Side-chain swaps in a minibinder against an ankyrin repeat subunit of protein phosphatase 6

The target was serine/threonine-protein phosphatase 6 regulatory ankyrin repeat subunit A from Geodia barretti.

Target sequence: MQLLVSRGGATNLADNMGRTPLMMAAYFGHTNVIDLLMSRLSLPVEKLDLCHVDQQDNTALHLACLQSHEDCAMAILEKCSDEVIQMANSDQKTPLHISSKTGLVRVVQELVQRGADLNARDCDDNYPALCCAPNLHVAECLDSILQAMLGQKGIAL

Starting binder sequence: SRPERLRELLREFEEVNRKRMATARDYAENGKGEEDLREYERKNREYVAQIYDIRKQLVETILQ

The two are predicted to dock like this:
Amino acid sequence: MQLLVSRGGATNLADNMGRTPLMMAAYFGHTNVIDLLMSRLSLPVEKLDLCHVDQQDNTALHLACLQSHEDCAMAILEKCSDEVIQMANSDQKTPLHISSKTGLVRVVQELVQRGADLNARDCDDNYPALCCAPNLHVAECLDSILQAMLGQKGIAL
Amino acid sequence: SRPERLRELLREFEEVNRKRMATARDYAENGKGEEDLREYERKNREYVAQIYDIRKQLVETILQ
Repeated sequence: MQLLVSRGGATNLADNMGRTPLMMAAYFGHTNVIDLLMSRLSLPVEKLDLCHVDQQDNTALHLACLQSHEDCAMAILEKCSDEVIQMANSDQKTPLHISSKTGLVRVVQELVQRGADLNARDCDDNYPALCCAPNLHVAECLDSILQAMLGQKGIAL
Repeated sequence: SRPERLRELLREFEEVNRKRMATARDYAENGKGEEDLREYERKNREYVAQIYDIRKQLVETILQ
């Protein structure tokens, strides 16, 4: 078992900016590289790459969302733990804050379905629902978040 | 009541968003030159601020 961790350790080597190869693939939107790197890790994914953070405390999921790489973010979500979903970066932004701002509708819906914290506040004291920019794609993100919040409170409109 | 307040806020959101979309459509169809662009950007910023405030009230009302 530890032999595979040694190989996974090589895939976890961070560059000068604290970014692993997986994080670089997420930043640049290389979904096929993400799939390849994660398939080479035959061990539970949780202990290797997806919780690692860069100098701004961004995970690979944060980076994919920041750079609007929706397919990469979805690929990471398929394999990540619920801990990764709730992780906040140095601005106290969770993946839900970031994906809401960038208008990644599929990512927002998946995060909400996975139980992402709808009440997390970032450094500007904003909930994820307040990060949504007012455009067509972000309005759909807002609707998804608000419907989940209403459901949690038992409010019918 | 809370549901009544939320419905009121949603109607307000829809109204402001409709005005923003109408302003964008008017600029797209009729806008010419820098002065029209600046006026569009000014109106759009005003609507964006209103929409943010309405969304803040929605969230705060849900979380009461």

All structures and binding effects described here were predicted by computation, and none was measured in a laboratory.

The p.Asp53Glu form of the binder was predicted to grip the target about as tightly as the starting design. The swap lengthened an acidic side chain in the second helix by one carbon. Neither residue made steady contact with the target, which probably explained the lack of effect, and Asp53 was retained.

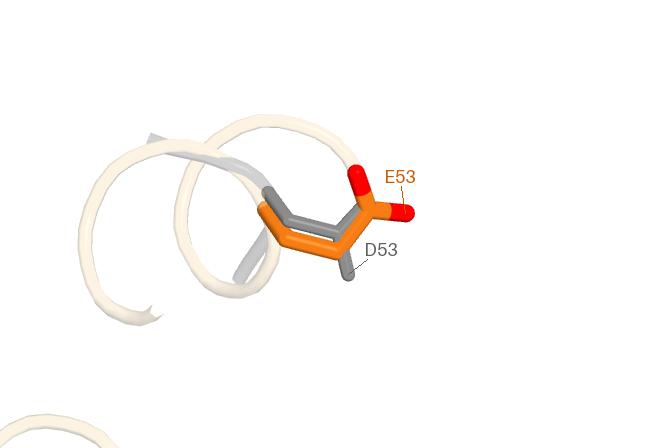
The p.Asp53Glu swap, with the old side chain in gray and the new one in orange; target residues, blue in the close-ups, are too distant to be drawn here. Dashes in these pictures mark polar contacts in a single prediction; the discussion ignores those that don't recur across predictions.

The p.Ile62Tyr swap was a heavy loss for predicted binding relative to the starting design. Ile62, near the end of the second helix, had rested against target Met149 and Leu150, a greasy surface suited to an aliphatic side chain. With tyrosine, the binder could not be placed on the target with confidence, so no new contacts could be assigned. The larger ring and its polar hydroxyl may have fitted this surface poorly. Ile62 stayed.

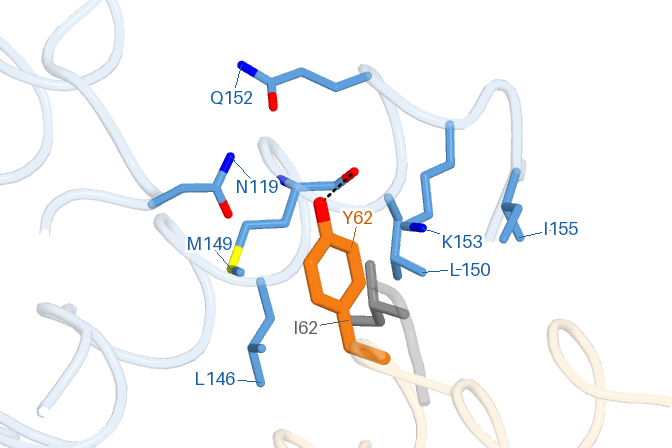
The p.Ile62Tyr swap, with nearby target residues including Leu146, Met149, Leu150 and Lys153.

With p.Ile51Val, affinity was expected to stay close to that of the starting design. Neither isoleucine nor the smaller valine touched the target consistently from this position in the second helix. Nearby, binder Tyr52 picked up a contact with target Leu130 while binder Val59 lost its own, an exchange with no evident net effect. The swap was not kept.

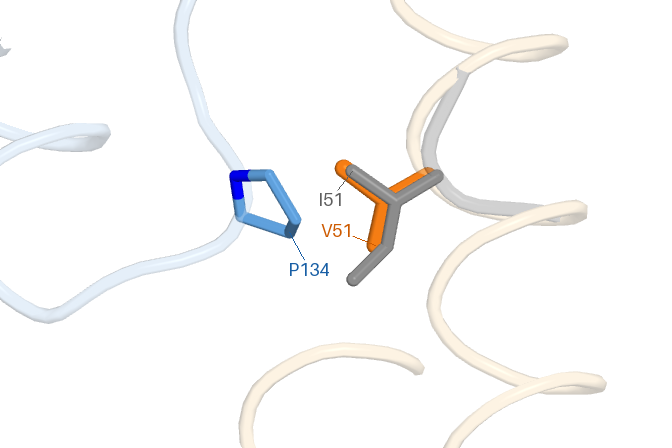
The p.Ile51Val swap, shown with target Pro134.

Carrying p.Val48Leu, the binder appeared in the model to bind about as tightly as the starting design. Valine in the second helix lay against Pro134, in a target loop, and leucine did the same. Either aliphatic side chain seemed able to cover the nonpolar proline ring, and the extra carbon brought no clear benefit. Val48 was left in place.

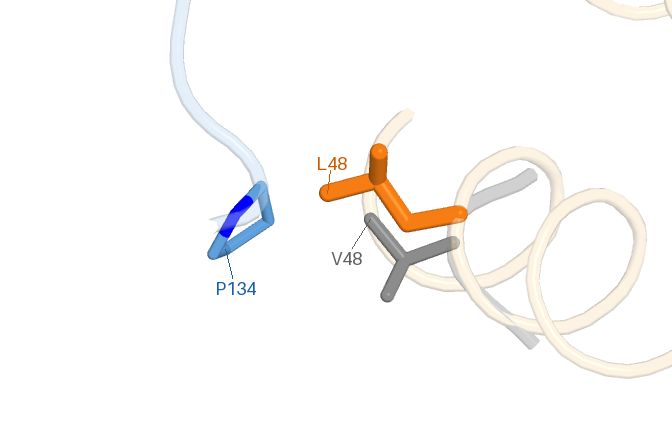
The p.Val48Leu swap beside target Pro134.

Introducing p.Arg20Tyr raised predicted binding far above that of the starting design. Arg20, in the first helix, had formed a hydrogen bond to the backbone of target Pro134. Tyrosine also formed such a bond and, in addition, packed against the proline. A flat, fairly rigid ring plausibly suited this uncharged stretch of loop better than a flexible, charged chain.

The surrounding contacts changed as well. Binder Phe13 reached target Val138, binder Arg55 gained a hydrogen bond to the backbone of target Leu130, and binder Tyr52 traded its hydrogen bond with target Asn126 for packing against Pro134. The benefit may therefore have been spread across the interface. This became the best design so far, and Tyr20 was carried forward.

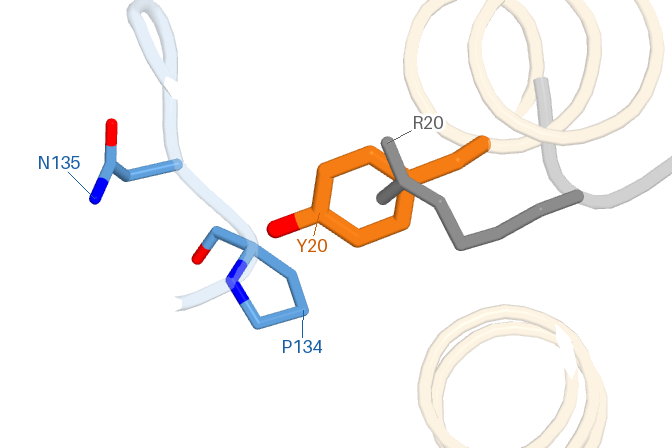
The p.Arg20Tyr swap, shown with target Pro134 and Asn135.

The p.Tyr52Thr form was predicted to hold the target much less tightly than the best design so far. Tyr52 had extended from the second helix to target Pro134, whereas threonine made no lasting contact. The short side chain presumably could not span the gap, leaving part of the target loop uncovered. Tyr52 was retained.

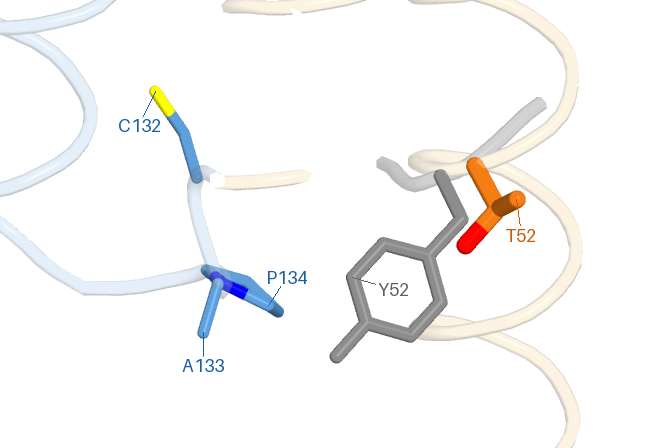
The p.Tyr52Thr swap, shown with target Cys132, Ala133 and Pro134.

The p.Met21Gln swap counted as a gain in predicted binding over the best design so far. Met21, in the first helix, had leaned on target Leu136. Glutamine instead formed a hydrogen bond to the backbone of the adjacent target residue, Asn135. Loops often leave backbone groups free to pair with a partner, and an amide of roughly methionine's length was apparently worth more here than the nonpolar contact it replaced. Gln21 joined Tyr20 in the new best design so far.

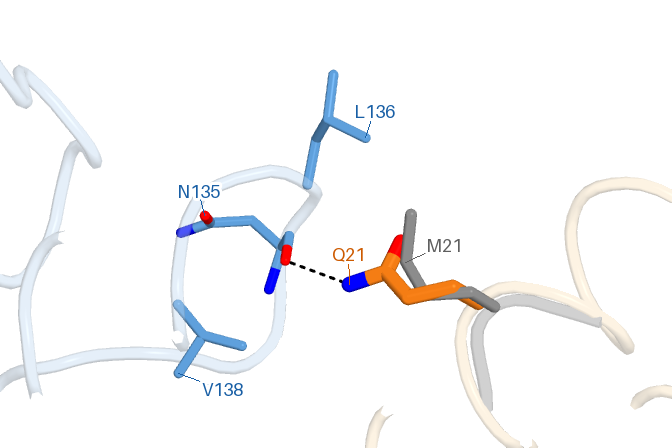
The p.Met21Gln swap, shown with target Asn135, Leu136 and Val138.

With p.Val59Ile, affinity was expected to fall sharply from that of the best design so far. Val59, in the second helix, had packed against target Tyr127 and Leu130, and isoleucine kept these partners while adding Ala129. Binder Tyr52 moved from target Pro134 to Leu130 and a hydrogen bond with Asn126, and binder Arg55 bonded to the backbone of target Ala129. In the first helix, however, Arg7 lost target Leu157 and Phe13 lost target Val138.

These mixed changes did not by themselves explain so large a drop. One possibility was that the extra carbon crowded a snug site and disturbed the seating of both helices. Val59 was kept.

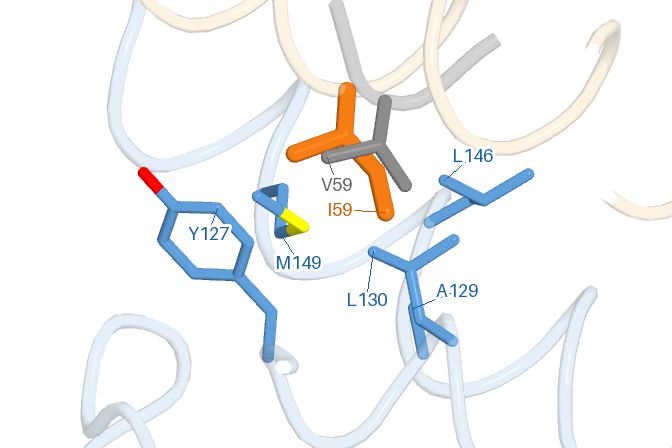
The p.Val59Ile swap, with nearby target residues including Tyr127, Ala129, Leu130 and Met149.

Carrying p.Arg55Ile, the binder appeared in the model to bind more tightly than the best design so far. Arg55, in the second helix, had hydrogen-bonded to the backbones of target Leu130 and Cys132 while lying against Leu130 and Leu142. Isoleucine gave up the bonds, kept contact with both leucines and added target Ala129 and Ala133. This patch was largely nonpolar, and a compact, branched side chain probably fitted it without the cost of partly burying a charge.

The first helix also settled toward target Leu136. Binder Tyr20 and Ala24 now packed against it, and binder Gln21 moved its hydrogen bond from the backbone of Asn135 to that of Leu136. Tyr20 no longer packed on target Pro134, and binder Arg7 lost its packing on target Leu157. Ile55 was carried forward with Tyr20 and Gln21 as the best design so far.

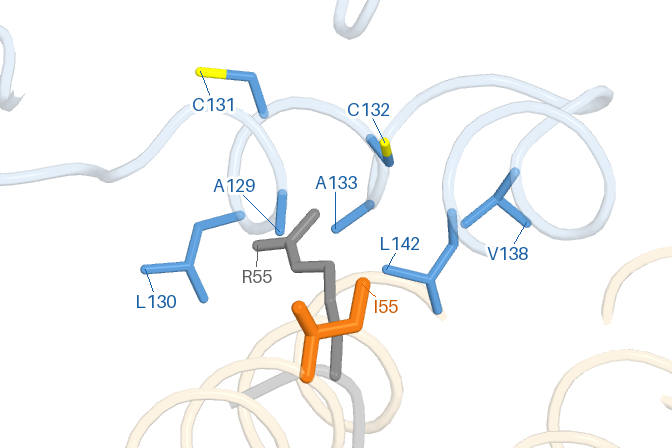
The p.Arg55Ile swap, with nearby target residues including Ala129, Leu130, Cys132, Ala133 and Leu142.

Introducing p.Arg7His left predicted binding essentially at the level of the best design so far. Arg7, early in the first helix, only grazed target Leu157. Histidine packed against that residue, but binder Leu6 lost its contact with target Ile155. The changes at this edge of the interface may have offset each other, or may simply have mattered little. Arg7 remained.

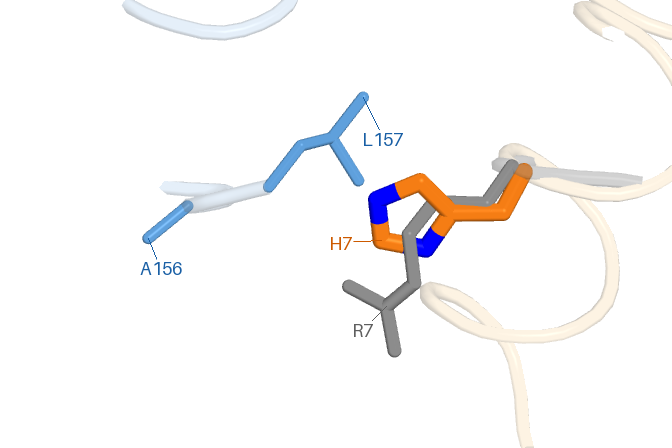
The p.Arg7His swap, shown with target Ala156 and Leu157.

The p.Leu63Trp form was predicted to grip the target far more weakly than the best design so far. Leu63, at the end of the second helix, had sat against target Tyr127 and Met149. The tryptophan design yielded no reliable bound arrangement, so its contacts were unknown. As with tyrosine at binder position 62, a bulky ring may have been too large for a site that accommodated an aliphatic residue. The swap was discarded.

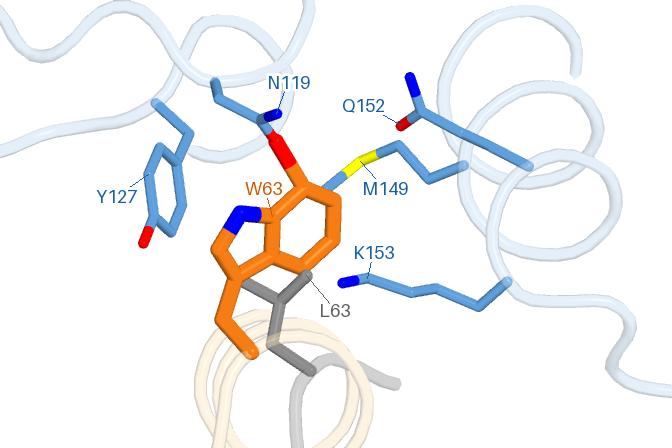
The p.Leu63Trp swap, with nearby target residues including Tyr127, Met149 and Lys153.

The p.Ile55Met swap ranked as a major loss for predicted binding against the best design so far. Methionine still reached target Leu130 and Leu142, but it touched Cys132 in place of Ala129 and Ala133. Along the same helix, binder Tyr52 lost its packing on target Asn126, Lys56 lost target Leu130, and Val59 moved from target Met149 to Leu130.

Nonpolar character alone was evidently not enough at position 55. Methionine and arginine are both long and flexible, and neither packed on the target alanines as isoleucine did, which suggested that a short, branched shape mattered. Ile55 was retained.

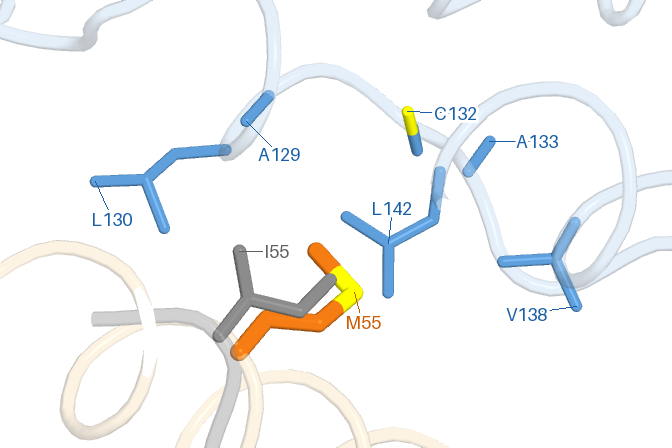
The p.Ile55Met swap, with nearby target residues including Ala129, Leu130, Cys132, Ala133 and Leu142.

With p.Gln21Phe, affinity was expected to drop well below that of the best design so far. Phenylalanine packed against target Leu136 but could not replace glutamine's hydrogen bond to that residue's backbone. The binder also shifted on the target: its Leu10 met target Val138, while its Arg2 lost target Ile155 and its Leu6 lost both Ile155 and Leu157. Together with the methionine result, this suggested that position 21 was better served by a backbone hydrogen bond than by nonpolar packing, although the ring's bulk may have added to the loss. Gln21 stayed.

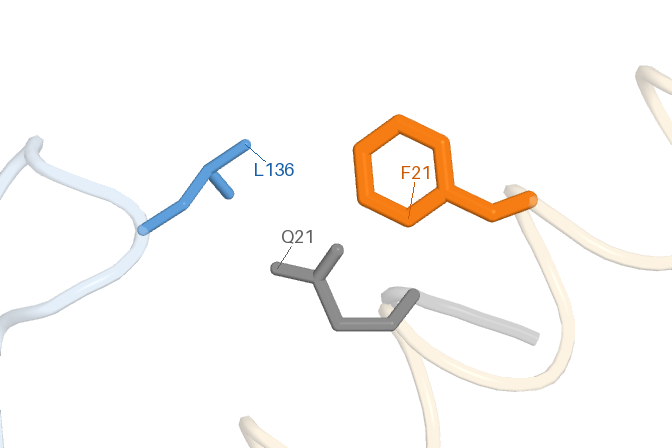
The p.Gln21Phe swap beside target Leu136, with the old binder laid onto the new pose.

Carrying p.Tyr20Ile, the binder appeared in the model to bind less tightly than the best design so far. Tyr20 had hydrogen-bonded to the backbone of target Pro134 and packed against Asn135 and Leu136. Isoleucine only brushed Leu136. Being shorter and lacking both a ring and a polar group, it was probably a poorer match for this loop, and it was not adopted.

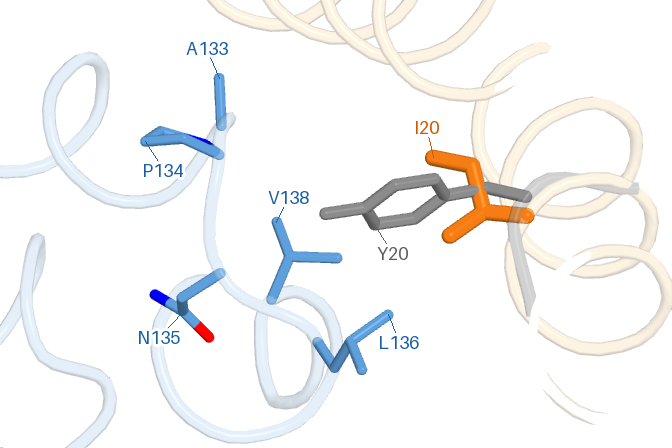
The p.Tyr20Ile swap, with nearby target residues including Pro134, Asn135 and Leu136.

Introducing p.Tyr20His left predicted binding about level with the best design so far. Like isoleucine, histidine lacked the hydrogen bond to target Pro134 and made only glancing contact with Leu136, so the contacts did not explain why it fared better. The bond was evidently dispensable. Across arginine, tyrosine, isoleucine and histidine, the feature shared by the better residues was a flat ring with some polarity, though its role remained an inference. Tyr20 was kept.

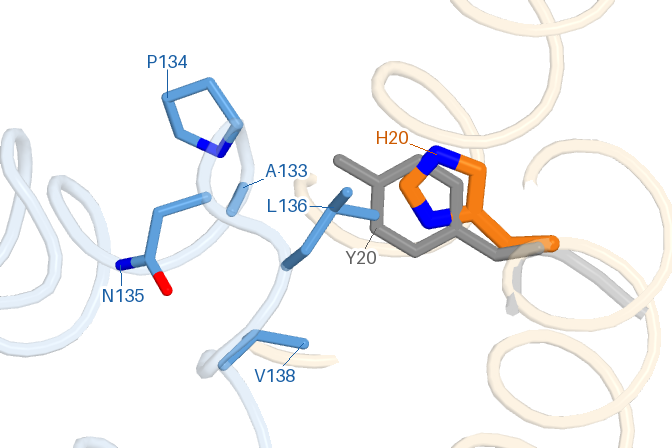
The p.Tyr20His swap, with nearby target residues including Pro134, Asn135 and Leu136.

The p.Asn17Thr form was predicted to hold the target less tightly than the best design so far. Both residues, in the middle of the first helix, made only faint contact with target Val138 and Ala139, so the contacts offered no explanation. Threonine branches close to the backbone and may have sat awkwardly in this spot. Asn17 was retained.

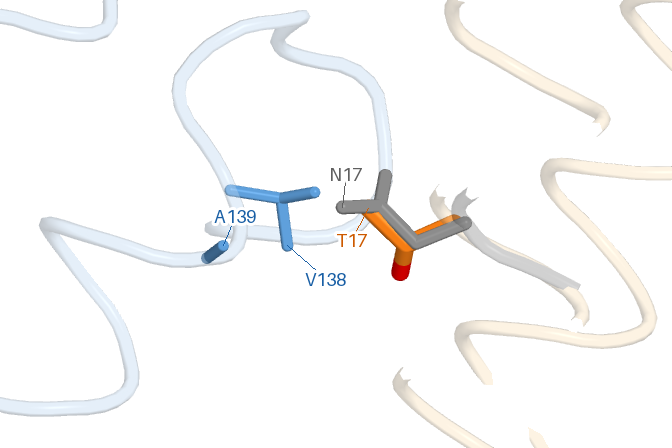
The p.Asn17Thr swap, shown with target Val138 and Ala139.

The p.Arg7Ala swap was neutral for predicted binding relative to the best design so far. Alanine removed the marginal contact between binder Arg7 and target Leu157 at no apparent cost. Arginine, histidine and alanine all performed similarly, suggesting that this side chain contributed little. The swap was not carried forward.

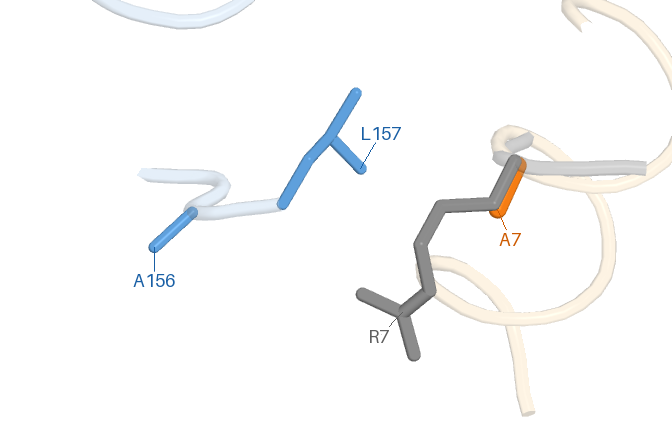
The p.Arg7Ala swap, shown with target Ala156 and Leu157.

The best design overall combined p.Arg20Tyr, p.Met21Gln and p.Arg55Ile. It was predicted to bind far better than the starting design, and its interface was modelled with confidence.

Final binder sequence: SRPERLRELLREFEEVNRKYQATARDYAENGKGEEDLREYERKNREYVAQIYDIIKQLVETILQ

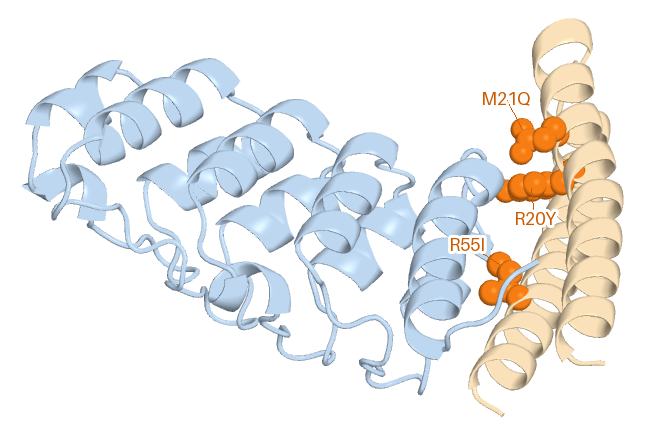
The whole final complex, with the target in pale blue, the binder in pale orange and the side chains that differ from the start as orange spheres.

Overall, the predictions favored a binder that covered the target's nonpolar helical surface with closely fitting side chains and met its Pro134 to Leu136 loop with more polar ones. In the second helix, they favored a compact, branched isoleucine at 55 against target Ala129, Leu130, Ala133 and Leu142, and a long aromatic residue at 52, where tyrosine finally lay against target Asn126, Leu130 and Ala133. Modest aliphatic residues, Val59, Ile62 and Leu63, were preferred over the surface formed by target Tyr127, Met149 and Leu150.

In the first helix, the predictions favored tyrosine or histidine at 20, a glutamine at 21 able to bond to the loop backbone, and asparagine over threonine at 17. Binder Phe13 covered target Val138, Ala139 and Leu142, and binder Arg2 and Leu6 met target Ile155, but these positions were never varied. Binder positions 7, 48, 51 and 53 tolerated the swaps tried without gain. The choices to avoid, on these predictions, were added bulk at 59, 62 or 63, a short side chain at 52, a long and flexible one at 55, arginine or isoleucine at 20, and a purely nonpolar residue at 21.